Mutating a nanobody against an archaeal Roadblock/LAMTOR2 protein

The target is a Roadblock/LAMTOR2 domain-containing protein from Archaea: MTLVEMVRALRDATKAEAAAVINRDGAVVAADLPPSVSQETFSIMCAAILGAGMTASTELRHAAPHRVVLESEDATVLILEVGRRAMLVLVVPPERHSAELDAIVARFVQAAARELD

The starting nanobody, numbered sequentially along its chain: EVQLQASGGGFVQPGGSLRLSCAASGYSIDFVSVGWFRQAPGKEREFVSAILAFTDTDTYYADSVKGRFTISRDNSKNTVYLQMNSLRAEDTATYYCAPVRVRGGRVVPSDYDYWGQGTQVTVSS

A model of the two together, with the target as the first chain:
Amino acid sequence: MTLVEMVRALRDATKAEAAAVINRDGAVVAADLPPSVSQETFSIMCAAILGAGMTASTELRHAAPHRVVLESEDATVLILEVGRRAMLVLVVPPERHSAELDAIVARFVQAAARELD
Amino acid sequence: EVQLQASGGGFVQPGGSLRLSCAASGYSIDFVSVGWFRQAPGKEREFVSAILAFTDTDTYYADSVKGRFTISRDNSKNTVYLQMNSLRAEDTATYYCAPVRVRGGRVVPSDYDYWGQGTQVTVSS
């Protein structure tokens, strides 16, 4: 099973608008995005968001966040660590962000981290 | 590449039950959305049921099997099951399991050329 196939399965299971695994430098490892989304721009911006969150937490002398959540009127964007050097980005309608979705995402993150070893 | 093996078919009387198995090799079944399809002689292959990856509860059923068939995943055995109850003559077919995707609210095969060896279910008096 390739990481691309796992990302596609995750998008189906969560009913997400978009799903991707991205390196911290912004390089895309695997993605399933709407055609209207610039993959390069989206991935670079998500990596920058996680990096900014890490820096803000370090300035407060706290541990780096293992996830960042963006909440807007019509979408929730989850950005989560995968292994040491990657992240999952998942975009869902706000009503889809639930304990059940978090459990699905946790199962994916554990599996994806092993594939990136 | 995904390798799924269907088994558990047999002969059964109307009203009887069978449980089909779809076993994965080389990867965890948890990472795969699995669908069951069936094909009777002279008919086109049709969708039966599916269960999505990373969940135990996102399931799909064709109207013709709703309430009689139950799909489930057992990660400890790396297997997806199709429990078939209240079987009817029209359920007679070769049953196949395959990886699937959801597109436009419909369950479709991930690879239209992926069809392993099926398992025969025959329902007859």

All structures here are modeled, and every effect on binding is a prediction drawn from them, not a measurement.

1. The starting nanobody is our first reference. In its CDR1 loop, Asp30 forms a salt bridge with the target's Arg107, and Phe31 rests against the target's Met6 and Ala111. With D30Y and F31Y together, does predicted binding go up, go down or stay flat? Down. The design has no reliable modeled position on the target. Losing the charge pair is a plausible cause, but the two mutations cannot be judged separately.

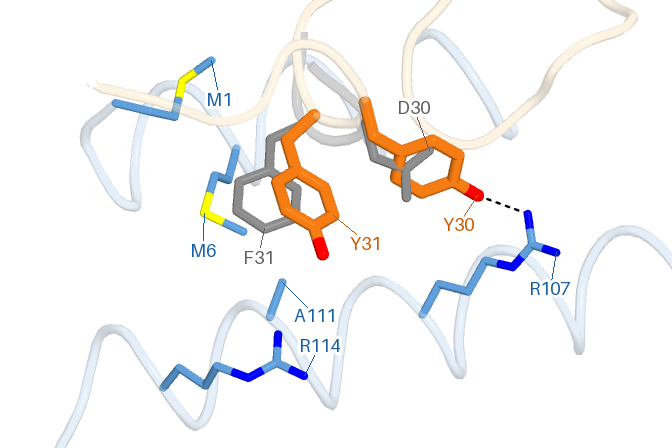
F31Y and D30Y near the target's Met6, Arg107 and Ala111, with old side chains in gray, new ones in orange and target residues in blue. These views use one predicted model apiece and draw its polar contacts as dashes; the text follows the consensus of the predictions, so the two can differ.

2. F31D alone swaps the ring that touches the target's Met6 and Ala111 for a small acid. True or false: the nanobody is no longer predicted to bind as well as the reference. True, and by a wide margin. No dependable complex emerges. In this particular sequence, aspartate apparently fails to make up for the ring's nonpolar contact.

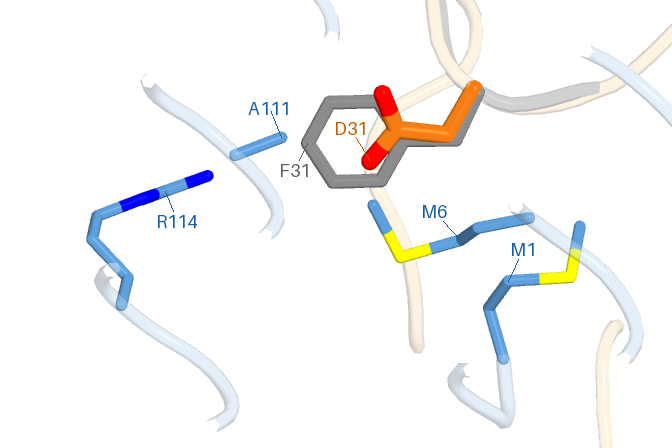
F31D overlaid on the earlier design's complex, near the target's Met6, Ala111 and Arg114.

3. The binder's Val32, in CDR1, touches the target's Met1, while Asp58, in CDR2, pairs with the target's Lys15. Is the design with V32L and D58F predicted to be a stronger or weaker binder? Weaker. Its placement is uncertain, so no new contacts can be read. Both side chains grow, and either might be a poor fit.

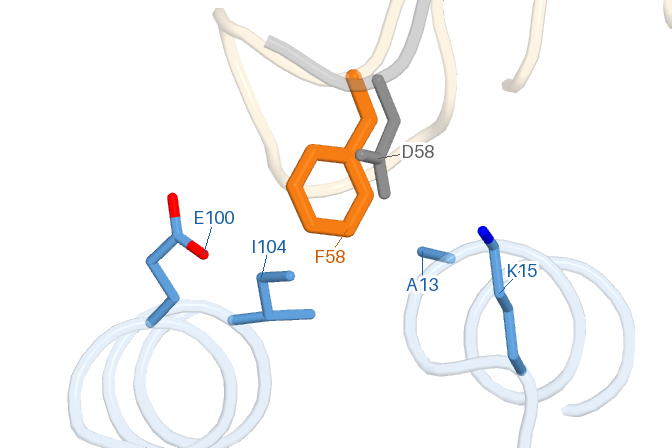
D58F near the target's Ala13, Lys15, Glu100 and Ile104.

4. D58M replaces the same partner of the target's Lys15 with a flexible, uncharged side chain. How well is this design expected to bind? Probably much better than before. Met58 lies against the target's Ala13, while the binder's Phe54 adds contact with Met6 and its Arg101 packs against Asp12. An exposed salt bridge often contributes little because water competes for both charges, so covering a nonpolar spot on the helix may be worth more. This design becomes the reference.

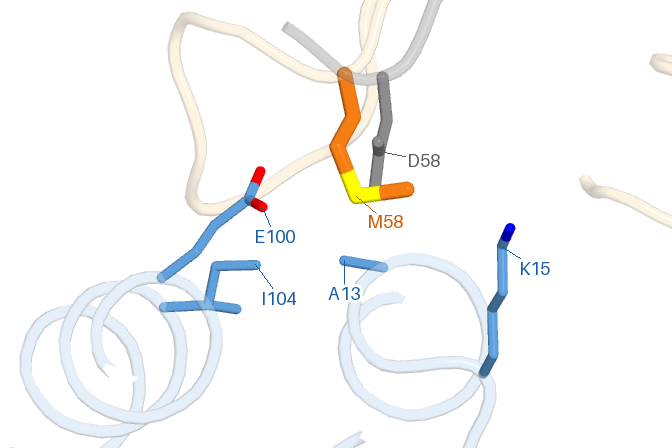
D58M near the target's Ala13, Lys15, Glu100 and Ile104.

5. In CDR2, Thr55 touches the target's Ile104, and Met58 now covers Ala13. Do T55G and M58E send predicted binding up, down or nowhere? Sharply down. Glu58 restores a salt bridge to the target's Lys15, but Gly55 only grazes Arg107. The binder's Leu52 leaves Ala13, its Phe54 trades packing on Met6 and Arg107 for Ala13 and Ile104, and its Arg101 nears the like-charged Arg11. The regained charge pair seems not to repay this rearrangement, whichever mutation drives it.

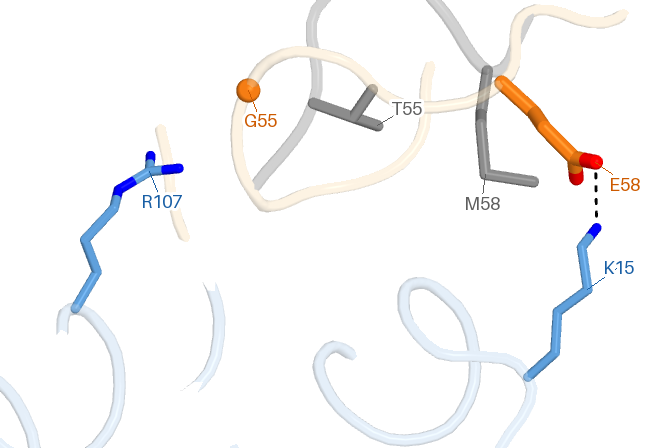
M58E and T55G near the target's Lys15 and Arg107, with the old binder overlaid on the new complex.

6. Ile29, in CDR1, has no lasting contact with the target. True or false: I29V leaves the nanobody with weaker predicted binding than the reference. False; it is expected to bind about as well. Val29 also stays clear of the target, and one less methyl group appears to matter little here. The reference keeps Ile29.

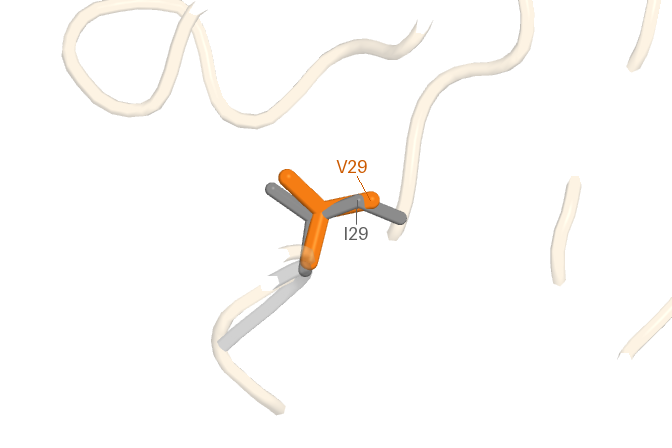
I29V, with no target residue close enough to be drawn.

7. Asp56, in CDR2, forms a second salt bridge to the target's Arg107. Does D56Q make a stronger or weaker binder in the prediction? A much weaker one. Gln56 finds no stable partner. The binder's Phe54 gains Ile104 but loses Met6, and its Arg101 stops packing against Asp12. Even though the framework's Arg73 no longer sits near the like-charged Arg107, the missing bridge seems to cost far more than that relief is worth.

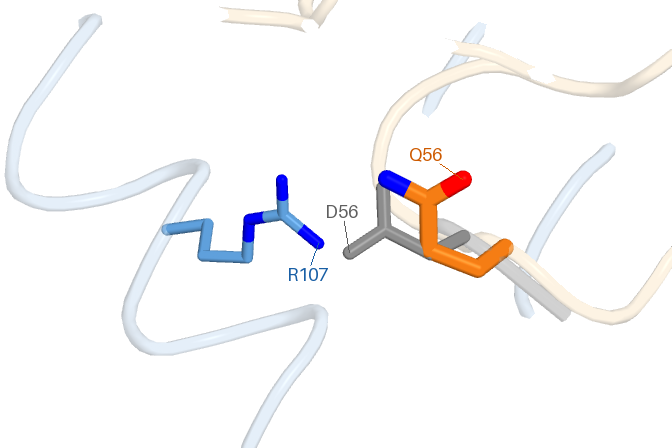
D56Q near the target's Arg107.

8. D30N and D56N turn both acids that pair with the target's Arg107 into neutral amides. How well is the nanobody expected to bind afterward? Probably far less well. The model cannot settle on a bound arrangement. Asparagine is nearly the same size as aspartate, which points to lost charge as the cause, without showing each position's share.

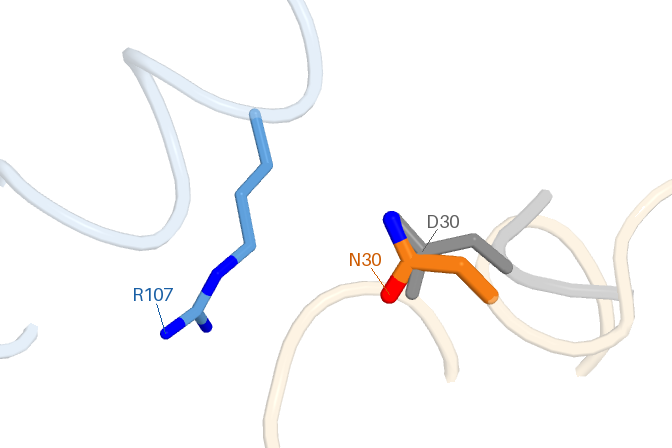
D30N near the target's Arg107.

9. Leu52 and Met58, both in CDR2, share the target's Ala13. With L52A and M58I, is predicted binding up, down or flat? Down. Ala52 still reaches Ala13, but Ile58 lies against the target's Glu100 instead. A shorter side chain at 52 and a branched one at 58 probably cover the nonpolar spot less fully, though either could account for the decline.

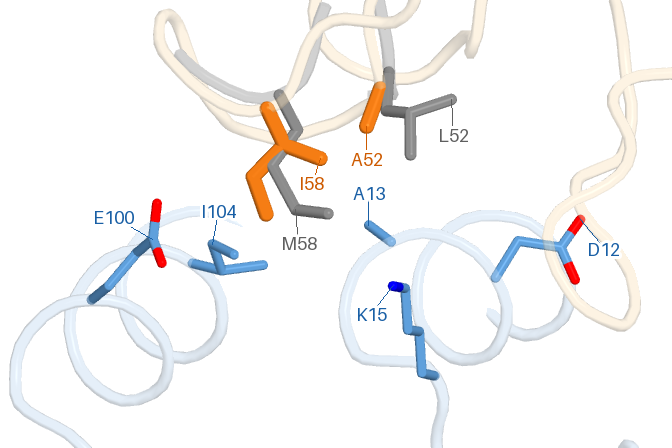
M58I and L52A near the target's Asp12, Ala13, Lys15, Glu100 and Ile104.

10. Arg101, in CDR3, forms salt bridges with the target's Asp12 and Asp32, and packs against Asp12 and the like-charged Arg8. True or false: with R101F, predicted binding falls short of the reference. True. Phe101 keeps only the contact with Arg8. Elsewhere, the binder's Val2 leaves Met1, and Phe54 loses a backbone hydrogen bond to Arg107. Two salt bridges apparently outweigh the repulsion from a neighboring arginine.

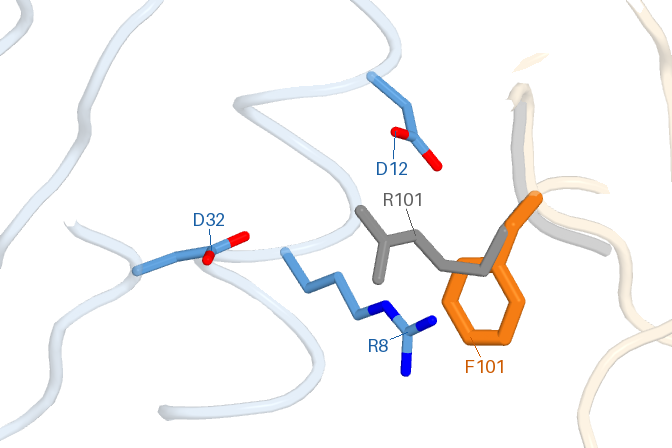
R101F near the target's Arg8, Asp12 and Asp32.

11. D30F puts an aromatic ring in place of the CDR1 acid that pairs with the target's Arg107. Is this design predicted to be stronger or weaker than the reference? Far weaker, with no trustworthy placement on the target. Rings can stack against arginine, but that does not appear to substitute for the charge pair here. Added bulk may also play a part.

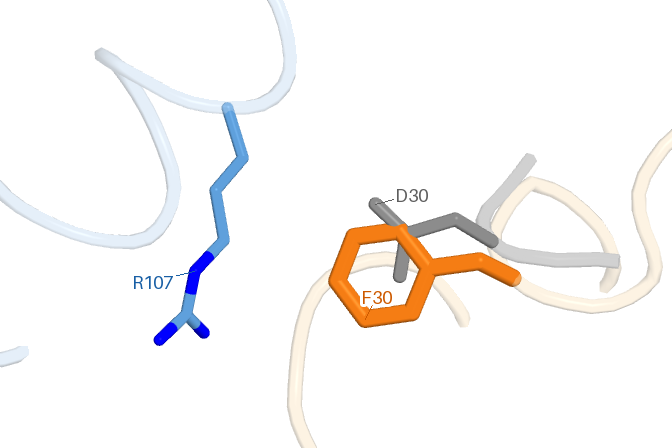
D30F near the target's Arg107.

12. D56N neutralizes the CDR2 partner of the target's Arg107 and leaves Asp30 intact. How well should this design bind, according to the model? Probably much less well than the reference. Asn56 holds no consistent contact, and the surrounding residues shift just as they do with glutamine. Since amides of two lengths behave alike, the negative charge is the likely requirement.

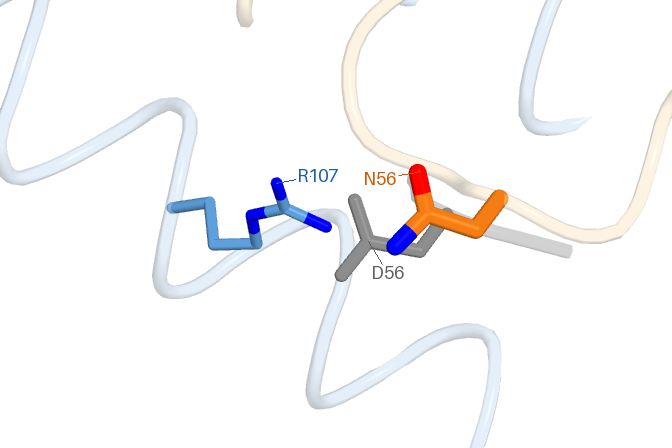
D56N near the target's Arg107.

13. R101Y offers a ring with a hydroxyl where arginine bridges the target's Asp12 and Asp32 and lies against Arg8. Up, down or flat for predicted binding? Steeply down. Tyr101 touches only Arg8, and its hydroxyl replaces neither salt bridge. This again suggests that the acidic patch needs a positive partner, although the contacts do not explain why tyrosine fares worse than phenylalanine.

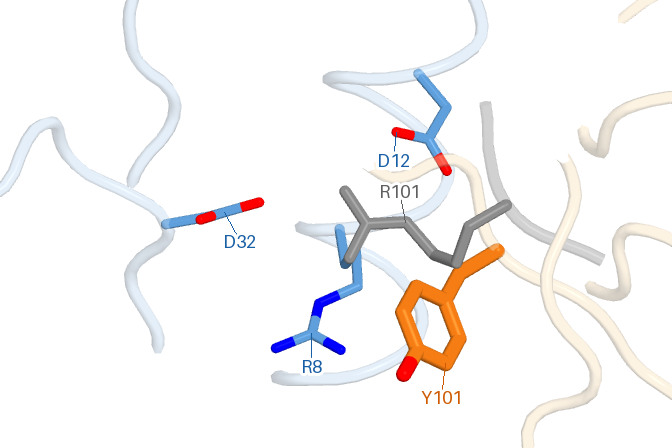
R101Y near the target's Arg8, Asp12 and Asp32.

14. The binder's Phe31 rests on the target's Met6 and Ala111, while Asp113, in CDR3, has no regular target contact. True or false: F31D with D113G lowers predicted binding relative to the reference. False; it is expected to bind better. Asp31 keeps contact with Met6 and forms a salt bridge with the target's Arg114. Gly113 stays off the target, but its neighbor Tyr112 gains contact with the target's Glu5, perhaps because glycine loosens the loop. F31D fares very poorly in design 2, so its effect seems to depend on Met58, Gly113 or both, and neither new mutation earns the credit alone. This design becomes the reference.

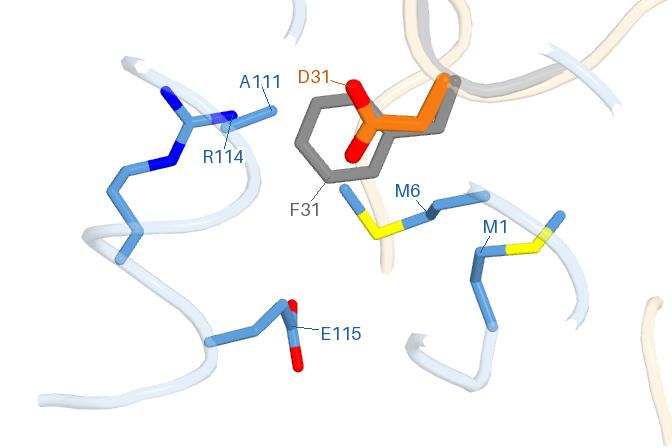
F31D near the target's Met6, Ala111 and Arg114.

15. Ala53, in CDR2, lightly brushes the target's Ala9 and Ala13. Does A53K give a stronger or weaker predicted binder? A far weaker one, which the model cannot place with confidence. A long, charged side chain probably suits neither the limited room nor the nonpolar character of this stretch of helix.

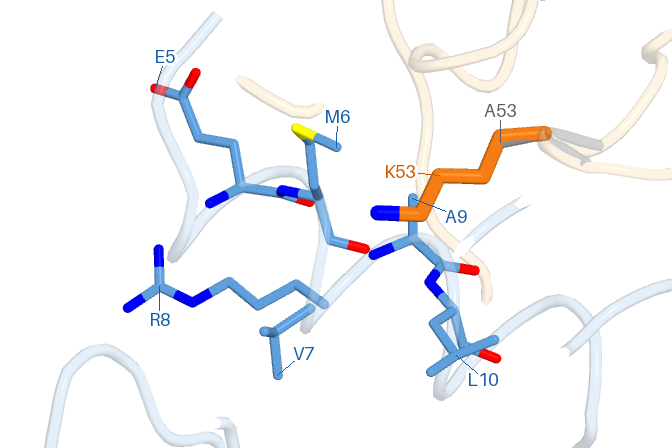
A53K overlaid on the earlier design's complex, near the target's Met6, Arg8, Ala9 and Leu10.

16. A53S adds just a hydroxyl to that same methyl group beside the target's Ala9 and Ala13. How well is this design expected to bind? Probably far less well than before. Again no reliable complex appears. Size alone is therefore an unlikely explanation at position 53; a polar group may be costly where it is shielded from water and lacks a partner.

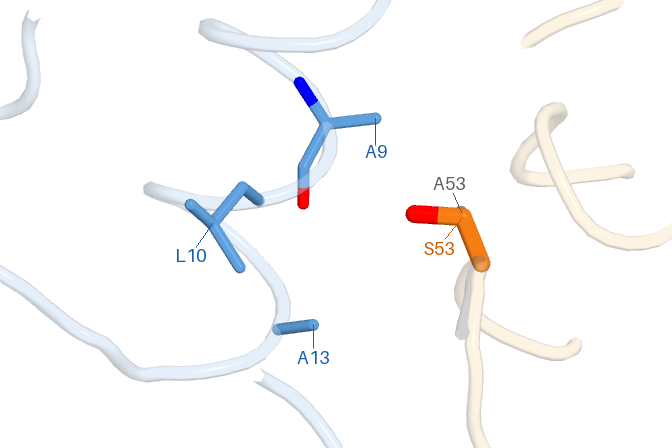
A53S overlaid on the earlier design's complex, near the target's Ala9, Leu10 and Ala13.

17. Phe54, in CDR2, nestles among the target's Met6, Ala9, Leu10, Ile104, Arg107 and Phe108, with a backbone hydrogen bond to Arg107. The binder's Arg101 bridges Asp12 and Asp32 and touches Arg8. Do F54W and R101Q move predicted binding up, move it down or leave it flat? Far down, and the bound arrangement is uncertain. Tryptophan may overfill the pocket, but glutamine also removes a charge that seems important, so the blame cannot be divided.

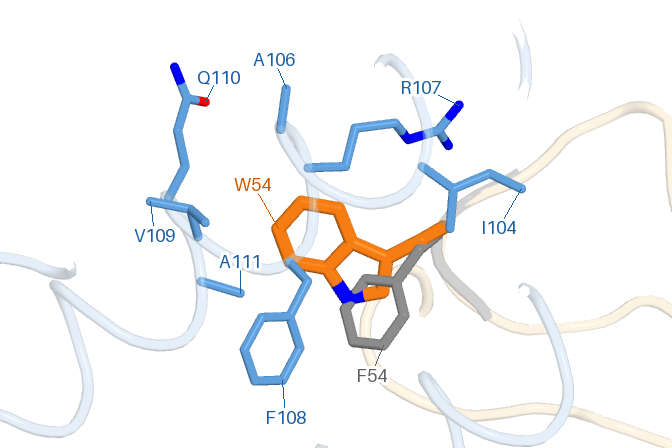
F54W overlaid on the earlier design's complex, near the target's Ile104, Arg107, Phe108 and Ala111.

The best design overall is design 14, which carries F31D, D58M and D113G. It has a confidently modeled interface and is predicted to bind far better than the starting nanobody: EVQLQASGGGFVQPGGSLRLSCAASGYSIDDVSVGWFRQAPGKEREFVSAILAFTDTMTYYADSVKGRFTISRDNSKNTVYLQMNSLRAEDTATYYCAPVRVRGGRVVPSDYGYWGQGTQVTVSS

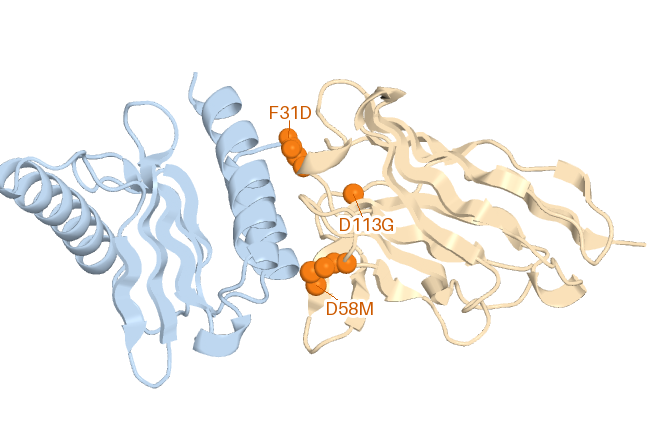
The whole final complex, with the target in pale blue, the binder in pale orange and side chains that differ from the start as orange spheres.

For this target, the predictions favor a nonpolar center surrounded by well-placed charges. CDR2 supplies the center. Phe54 sits among helix residues including Met6, Leu10, Ile104 and Phe108, with Thr55 against Ile104, while Leu52 and Met58 cover Ala13. Position 58 does better with flexible methionine than with an acid aimed at the target's Lys15, and position 53 favors small, nonpolar alanine.

Around that center, the predictions favor acids at binder positions 30 and 56 for the target's Arg107, and arginine at 101 for its Asp12 and Asp32. An acid at 31 can reach the target's Arg114, but is favored only in the design that also has Met58 and Gly113. The binder's Val2, Tyr27, Val32 and Tyr112 gather around the target's Met1, and Thr57 and the backbone of Val102 add hydrogen bonds to Glu100 and Asp12, though none of these contacts is tested in isolation.

The changes to avoid, on these predictions, are neutral replacements at 30, 56 or 101, even of similar shape, and polar or charged side chains at 53. Enlarging Phe54 or trimming Leu52 or Thr55 also looks risky, although that evidence comes only from paired mutations.